User: The target is an archaeal DNA topoisomerase I, possibly just one domain of it, and the binder is a nanobody.

Target: MSCKICGRRAKSEFCRRHEEAYKSILEVYREWQEAMSISWREYLEEIAKNPYSGRWVKDVASYLLSKSAAEEKR

Starting design: EVQLVESGGGLVQPGGSLTLSCAASGSISSIYFEAWYRQAPGKKRELVAGIKSNGNTNYADSVKGRFTISRDNAKNSVYLQMNSLRAEDTAVYYCAVSSERNLLHIHWGQGTLVTVSS

Structure prediction before any mutation:
């Protein structure tokens, strides 16, 4: 299979690096959600706009934002 | 690197008050989000209070009306005012911060002990 973000070889929707970034985004959101009362969309937007975010996490956040226009879930 | 210095813990009587502080150190520290968590012996760590850089706050139900989180941007510090303390508030209190430099990493302090006892 090909990574939906970069086209590299993937066992699933994402390659290894984008999959690791996706898992990190999910894990940290669980910690932030309660403390910050932040929505999934707001959280992804903060990641995508932050100049210090790494390439892999920024790629995933941008992809999810483009895909989640109709989906506002964790 | 973000370094957290927690202070204000100690022994206090029921009904008393304490103020905890957490100062972020380093050459430049742009704090996006800060929170206080606590862990009592044999229990899971739980959220106490959080504050975003925009001033929005959130509190655990168990502390609403008794605890107040606030931020002093001039001192680059966050505070937890704890009033009407009870024995069940006894715990190690941890400061947690997320900086603008790494939103996907939450930095934890080493903790400060609060003991509420007669």
């Amino acid at each position: 299979m090909s990574c939906k973000i970069c086209g590299r070889r993937a066992k699933s929707e994402f390659c290894r690096r984008h999959e690791e970034a996706y898992k990190s985004i999910l894990e940290v959101y669980r910690e932030w959600q309660e403390a910050m009362s932040i929505s999934w969309r707001e959280y992804l937007e903060e990641i995508a706009k932050n100049p210090y975010s790494g390439r892999w996490v920024k790629d995933v956040a941008s992809y999810l934002l483009s895909k989640s226009a109709a989906e506002e879930k964790r | 690197e973000v370094q957290l210095v927690e202070s204000g813990g100690g022994l206090v009587q029921p009904g008393g008050s304490l103020t905890l502080s957490c100062a972020a150190s380093g050459s430049i520290s742009s704090i996006y989000f800060e929170a206080w968590y606590r862990q009592a012996p044999g229990k899971k760590r739980e959220l106490v209070a959080g504050i975003k850089s925009n001033g929005n706050t959130n509190y655990a139900d168990s502390v609403k009306g008794r605890f107040t989180i606030s931020r002093d941007n001039a001192k680059n510090s966050v505070y937890l005012q704890m009033n009407s303390l009870r024995a069940e508030d006894t715990a190690v209190y941890y400061c947690a911060v997320s900086s603008e430099r790494n939103l996907l990493h939450i930095h934890w302090g080493q903790g400060t002990l609060v003991t509420v006892s007669s």

How does this design sit on the target?

Expert: All structures and outcomes here are computed, with binding judged from predicted interfaces rather than measured. Numbering runs sequentially along each chain, without an antibody scheme.

The binder gathers around target W32, on a helix. In CDR1, Y32 lies against it and hydrogen-bonds to target E46, while F33 covers target W32, A35 and M36. In CDR3, L103 and I106 also meet that tryptophan, L104 rests on target I25, V28 and V57, and E100 and R101 reach target loop residues N50 and Y52. Framework L47 and CDR2 residues K52 and N58 line the target stretch from E34 to M36.

User: The first round makes G50->Y in CDR2 and R101->S in CDR3. What happens?

Expert: Predicted affinity is lower, so the starting design remains the current lead. G50 only grazes target A35, and R101 leans on target Y52. The variant cannot be placed reliably, but a tyrosine may be too bulky for the glycine's space.

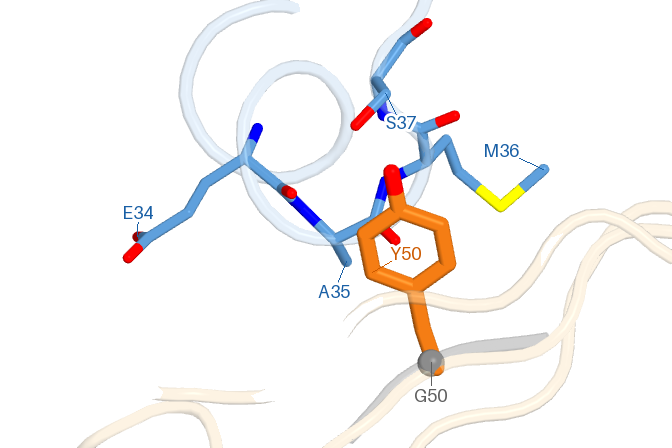
G50->Y overlaid on the earlier pose near target A35 and M36, with the old side chain gray, the new one orange and target residues blue. Each close-up shows one of several predicted models, with close polar atoms joined by dashes; some don't hold up in repeat predictions, and the text doesn't count them.

User: What about L103->P and H105->D, both in CDR3?

Expert: The predicted effect is strongly positive, and both are carried forward. Leucine at 103 touches target W32, E46 and N50; proline instead sits against target I47 and hydrogen-bonds through its backbone to target W32. Its ring may hold the loop in a suitable shape. Neither residue at 105 has a lasting contact, though the pairing prevents crediting proline alone.

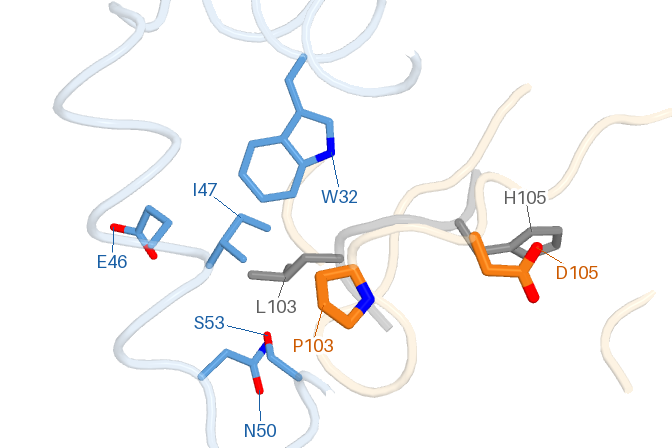
L103->P and H105->D with target W32, E46, I47 and N50.

User: And F33->Y in CDR1 with R101->I?

Expert: These are predicted to be very damaging and are dropped. Position 33 trades target E31 and A35 for Y43, and position 101 lets go of target Y52. The binder shifts, and its Y32 loses its contacts. The added hydroxyl may suit the largely nonpolar patch poorly.

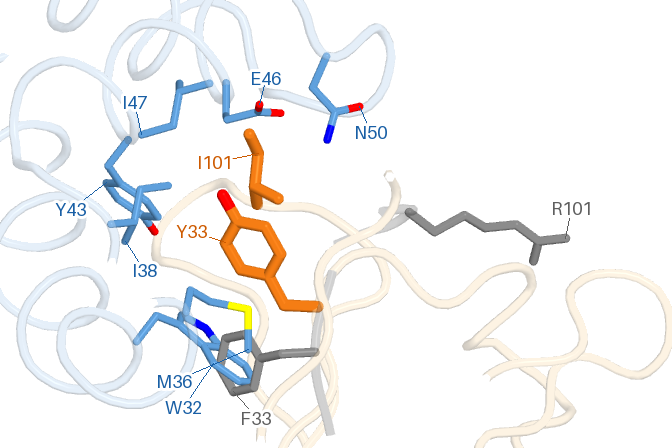
F33->Y and R101->I with target W32, M36 and Y43.

User: How do Y32->F in CDR1 and L104->K in CDR3 fare?

Expert: Predicted affinity is far lower, and the current lead stands. In that lead, Y32 hydrogen-bonds to target N50, and L104 nestles among target S24, I25, V28, I47 and V57. No dependable pose emerges for the variant, but burying a charge in such a greasy patch is probably costly.

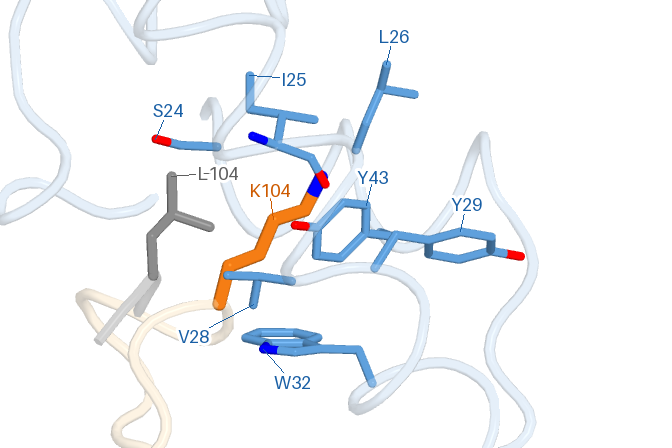
L104->K overlaid on the earlier pose near target S24, I25 and V28.

User: What comes of F33->S with I106->D in CDR3?

Expert: They are predicted to destabilize the complex greatly, so neither stays. F33 covers target E31, W32, A35 and M36, while I106 meets target V28 and E31. The new arrangement is uncertain, but both mutations remove hydrophobic surface, and aspartate may repel target E31.

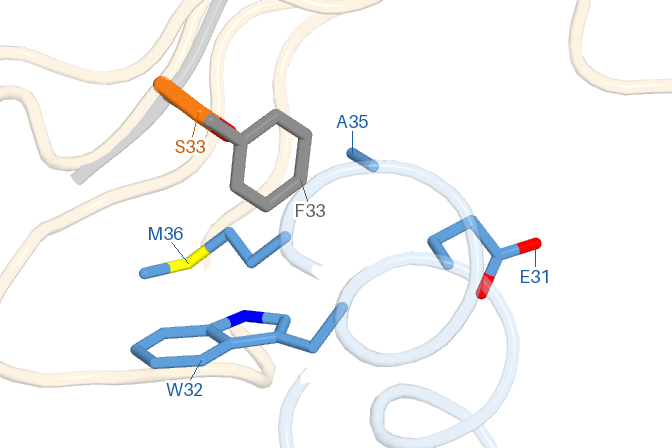
F33->S overlaid on the earlier pose near target E31, W32, A35 and M36.

User: What about R101->K with D105->H, which restores the histidine?

Expert: This pair is predicted to be advantageous and gives the new current lead. Lysine rests on target Y52 as arginine does, and H105 brushes target V28. Framework Y37 gains a hydrogen bond to target E34, although P103 loses its contacts and L104 loses target V28. Removing a negative charge near an acidic helix might help, but the contacts give no clear explanation.

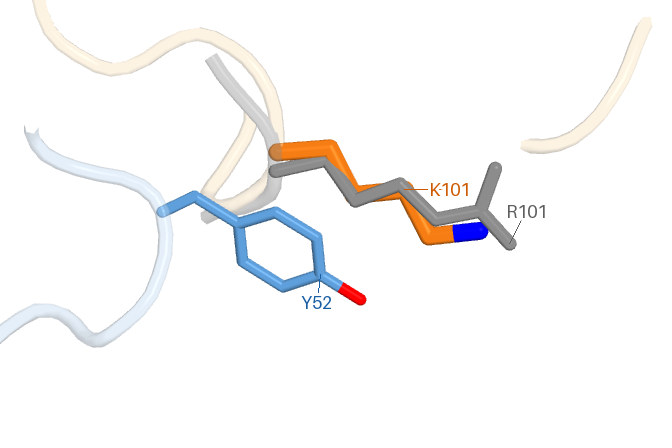
R101->K beside target Y52.

User: And F33->L with L104->H?

Expert: The predicted effect is strongly negative, and both are discarded. Leucine at 33 keeps target W32 and M36 but loses E31 and A35. Histidine at 104 makes a backbone hydrogen bond to target S24 but gives up I25. New polar contacts, including a salt bridge from binder K52 to target E42, apparently cannot replace the lost packing.

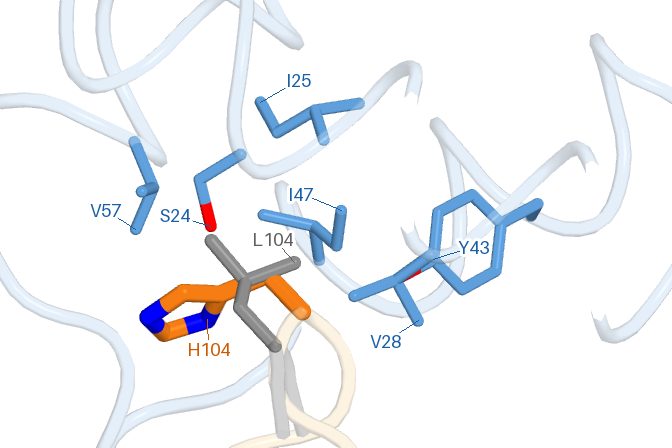
L104->H among target S24, I25, I47 and V57.

User: What do Y32->S and F33->I do together?

Expert: Predicted affinity is much lower, leaving the current lead in place. Both original rings lie against target W32. The variant has no trustworthy placement, but the smaller side chains plausibly leave that tryptophan poorly covered.

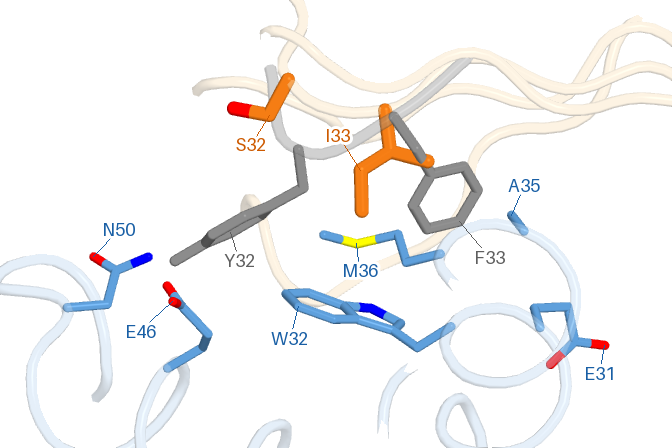
Y32->S and F33->I overlaid on the earlier pose near target W32, M36 and E46.

User: How does S98->V in CDR3 fare alone?

Expert: It is predicted to stabilize the complex and joins the current lead. Serine scarcely reaches target W32, whereas valine packs against it, probably extending the nonpolar surround of the ring. Binder P103 regains its backbone hydrogen bond to that tryptophan and N58 gains one to target S37, while Y37 loses its bond to target E34.

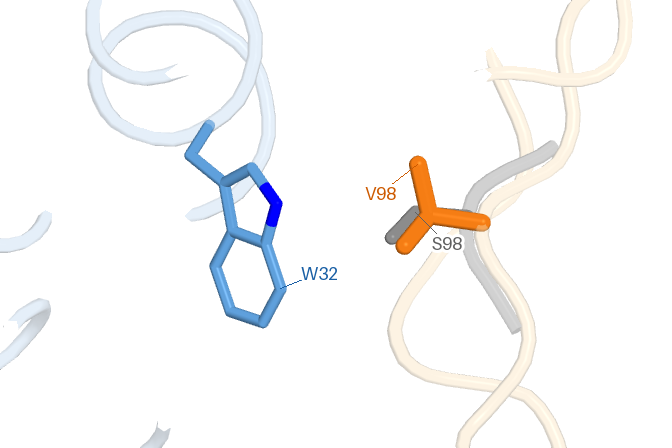
S98->V beside target W32.

User: And Y32->G alone?

Expert: That is predicted to be severely damaging and is not kept. Binder Y32 now touches target W32 and M36 and hydrogen-bonds to target N50. The variant's pose is unresolved, but glycine offers no side chain for packing and may also loosen CDR1.

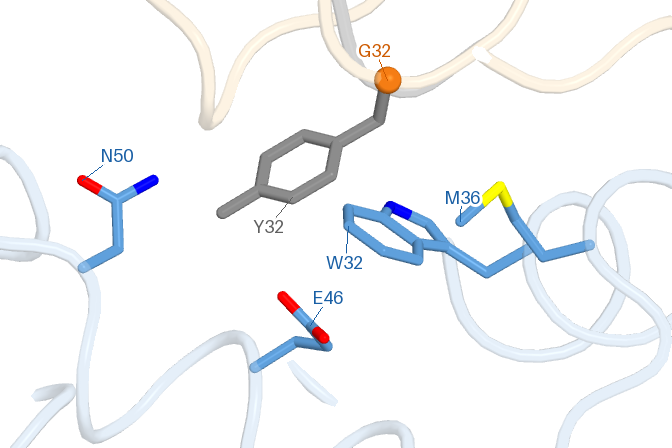
Y32->G overlaid on the earlier pose near target W32, M36 and N50.

User: What about T57->I in CDR2 with K101->R?

Expert: The pair is predicted to be tolerated, with no real gain, so the current lead is unchanged. Neither residue at 57 steadily engages the target. Arginine keeps the contact with target Y52 and adds a hydrogen bond to it, without evident benefit.

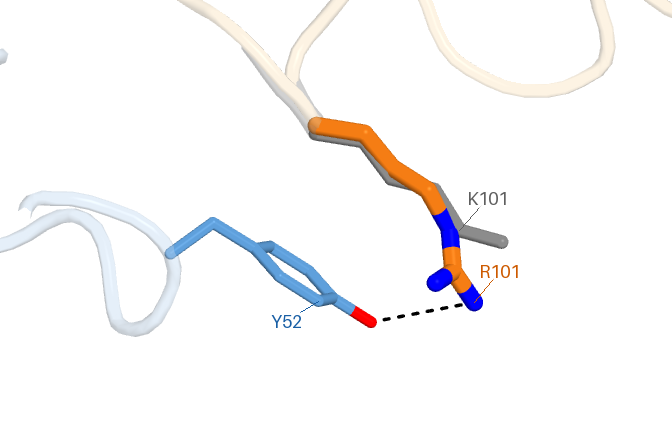
K101->R beside target Y52.

User: This round pairs P103->L with I106->L. What is the result?

Expert: A large drop in predicted affinity rules them out. Leucine at 103 keeps proline's contacts and adds packing against target W32, E46 and N50, while position 106 still meets target V28 and E31. Binder Y32 switches its hydrogen bond from target N50 to E46. These contacts do not account for the drop; loop rigidity or side-chain shape may matter.

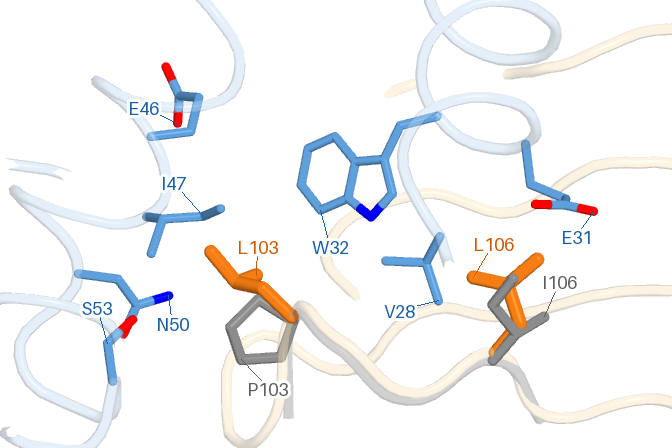
P103->L and I106->L with target V28, E31, W32 and I47.

User: And Y32->D with L104->Q?

Expert: They are predicted to destabilize the complex markedly and are left behind. The variant cannot be positioned with confidence. Aspartate is probably a poor substitute against target W32 and M36, as is polar glutamine against target I25, V28, I47 and V57.

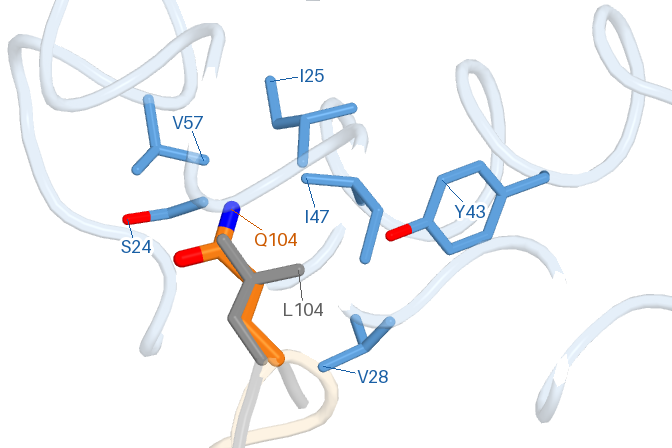
L104->Q overlaid on the earlier pose near target I25, V28, I47 and V57.

User: What does K101->R do by itself?

Expert: The predicted effect is about neutral, so lysine stays. Either long, basic side chain can lie along target Y52. This suggests that the earlier gain from R101->K with D105->H owes more to position 105, although the surrounding sequence now differs.

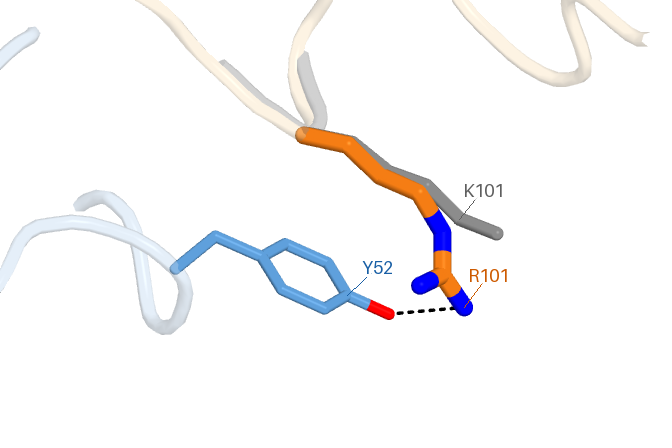
K101->R next to target Y52.

User: What about Y32->I?

Expert: It is predicted to be tolerated, leaving things about level, and the current lead keeps tyrosine. Isoleucine retains the packing against target W32 and M36 without the hydrogen bond to target N50, and binder E100 gains contact with target Y52. Set beside glycine, this suggests that hydrophobic bulk matters more here than the hydroxyl.

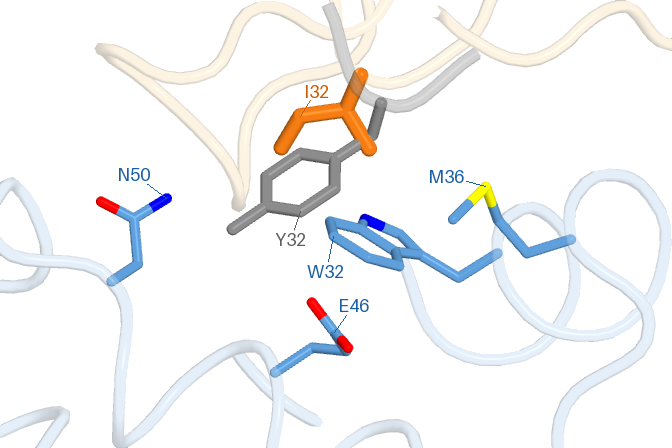
Y32->I with target W32, M36 and N50.

User: How do K52->Y in CDR2 and P103->V fare?

Expert: Predicted affinity is far lower, and neither is adopted. K52 lies against target M36 and hydrogen-bonds to its backbone, while P103 engages target W32 and I47. With no reliable pose, the cause could be the missing lysine bond, a less constrained CDR3, or both.

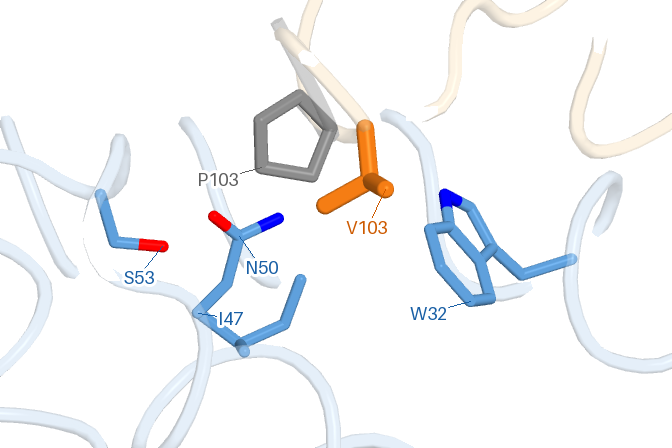
P103->V overlaid on the earlier pose near target W32 and I47.

User: And Y32->R with E100->H in CDR3?

Expert: The predicted effect is sharply negative, so the current lead holds. The variant's placement is unclear. Arginine brings charge to a position facing target W32 and M36, which may be unfavorable. E100 bonds to target N50 through its backbone, so its side chain's role is hard to judge.

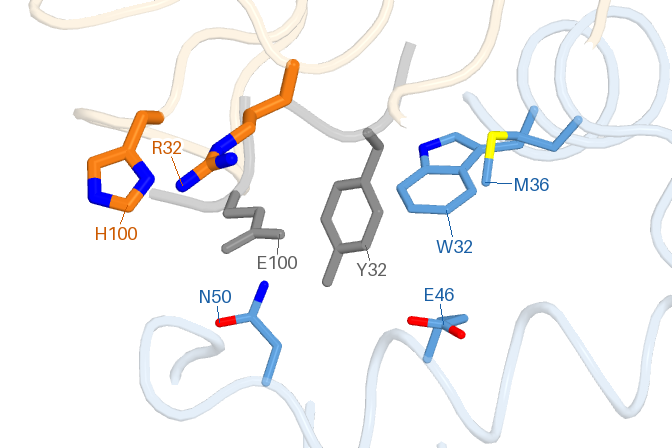
Y32->R and E100->H overlaid on the earlier pose near target W32, M36 and N50.

User: What if Y32->R comes with V98->L?

Expert: This combination is predicted to be highly damaging and is set aside. Arginine leaves target W32 and M36 to form a salt bridge with E46 and touch N50, while leucine at 98 still meets the tryptophan. The binder shifts, with F33 losing target A35 and Y37 losing its packing against target E31. The salt bridge seems a poor exchange, though the larger leucine may contribute too.

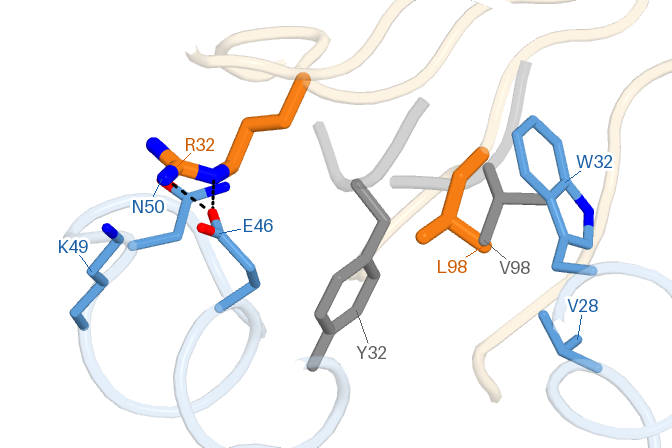
Y32->R and V98->L near target W32, E46 and N50, with the old binder overlaid on the new pose.

User: Which design comes out best overall?

Expert: The one carrying S98->V, R101->K and L103->P, with histidine restored at 105. Its predicted affinity is far higher than the starting design's, and its interface is modelled confidently.

Final design: EVQLVESGGGLVQPGGSLTLSCAASGSISSIYFEAWYRQAPGKKRELVAGIKSNGNTNYADSVKGRFTISRDNAKNSVYLQMNSLRAEDTAVYYCAVVSEKNPLHIHWGQGTLVTVSS

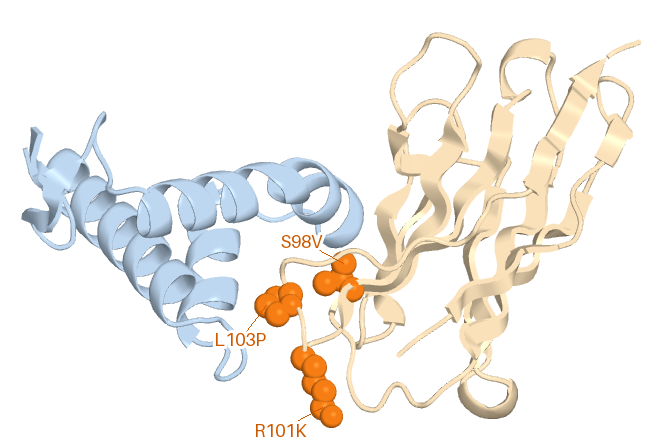
The whole final complex, with the target pale blue, the binder pale orange and side chains that differ from the start as orange spheres.

User: So what does this target want from a binder?

Expert: The predictions favor a nonpolar enclosure for target W32 and M36: phenylalanine at binder 33, valine at 98, and a sizeable hydrophobic residue such as tyrosine or isoleucine at 32. They also favor leucine at 104 against target I25, V28, I47 and V57, flanked by proline at 103 and isoleucine at 106. Lysine or arginine at 101 suits target Y52, and binder Y37, K52, N58 and E100 supply surrounding hydrogen bonds. Only binder positions 32, 98 and 101 are tested singly, so the other preferences are less certain.

The predictions argue against glycine at binder 32 and, from paired mutations, against charged or small polar residues there, replacing F33, polar residues at 104 or 106, and bulk at 50. They do not favor giving up hydrophobic packing to gain a hydrogen bond or salt bridge.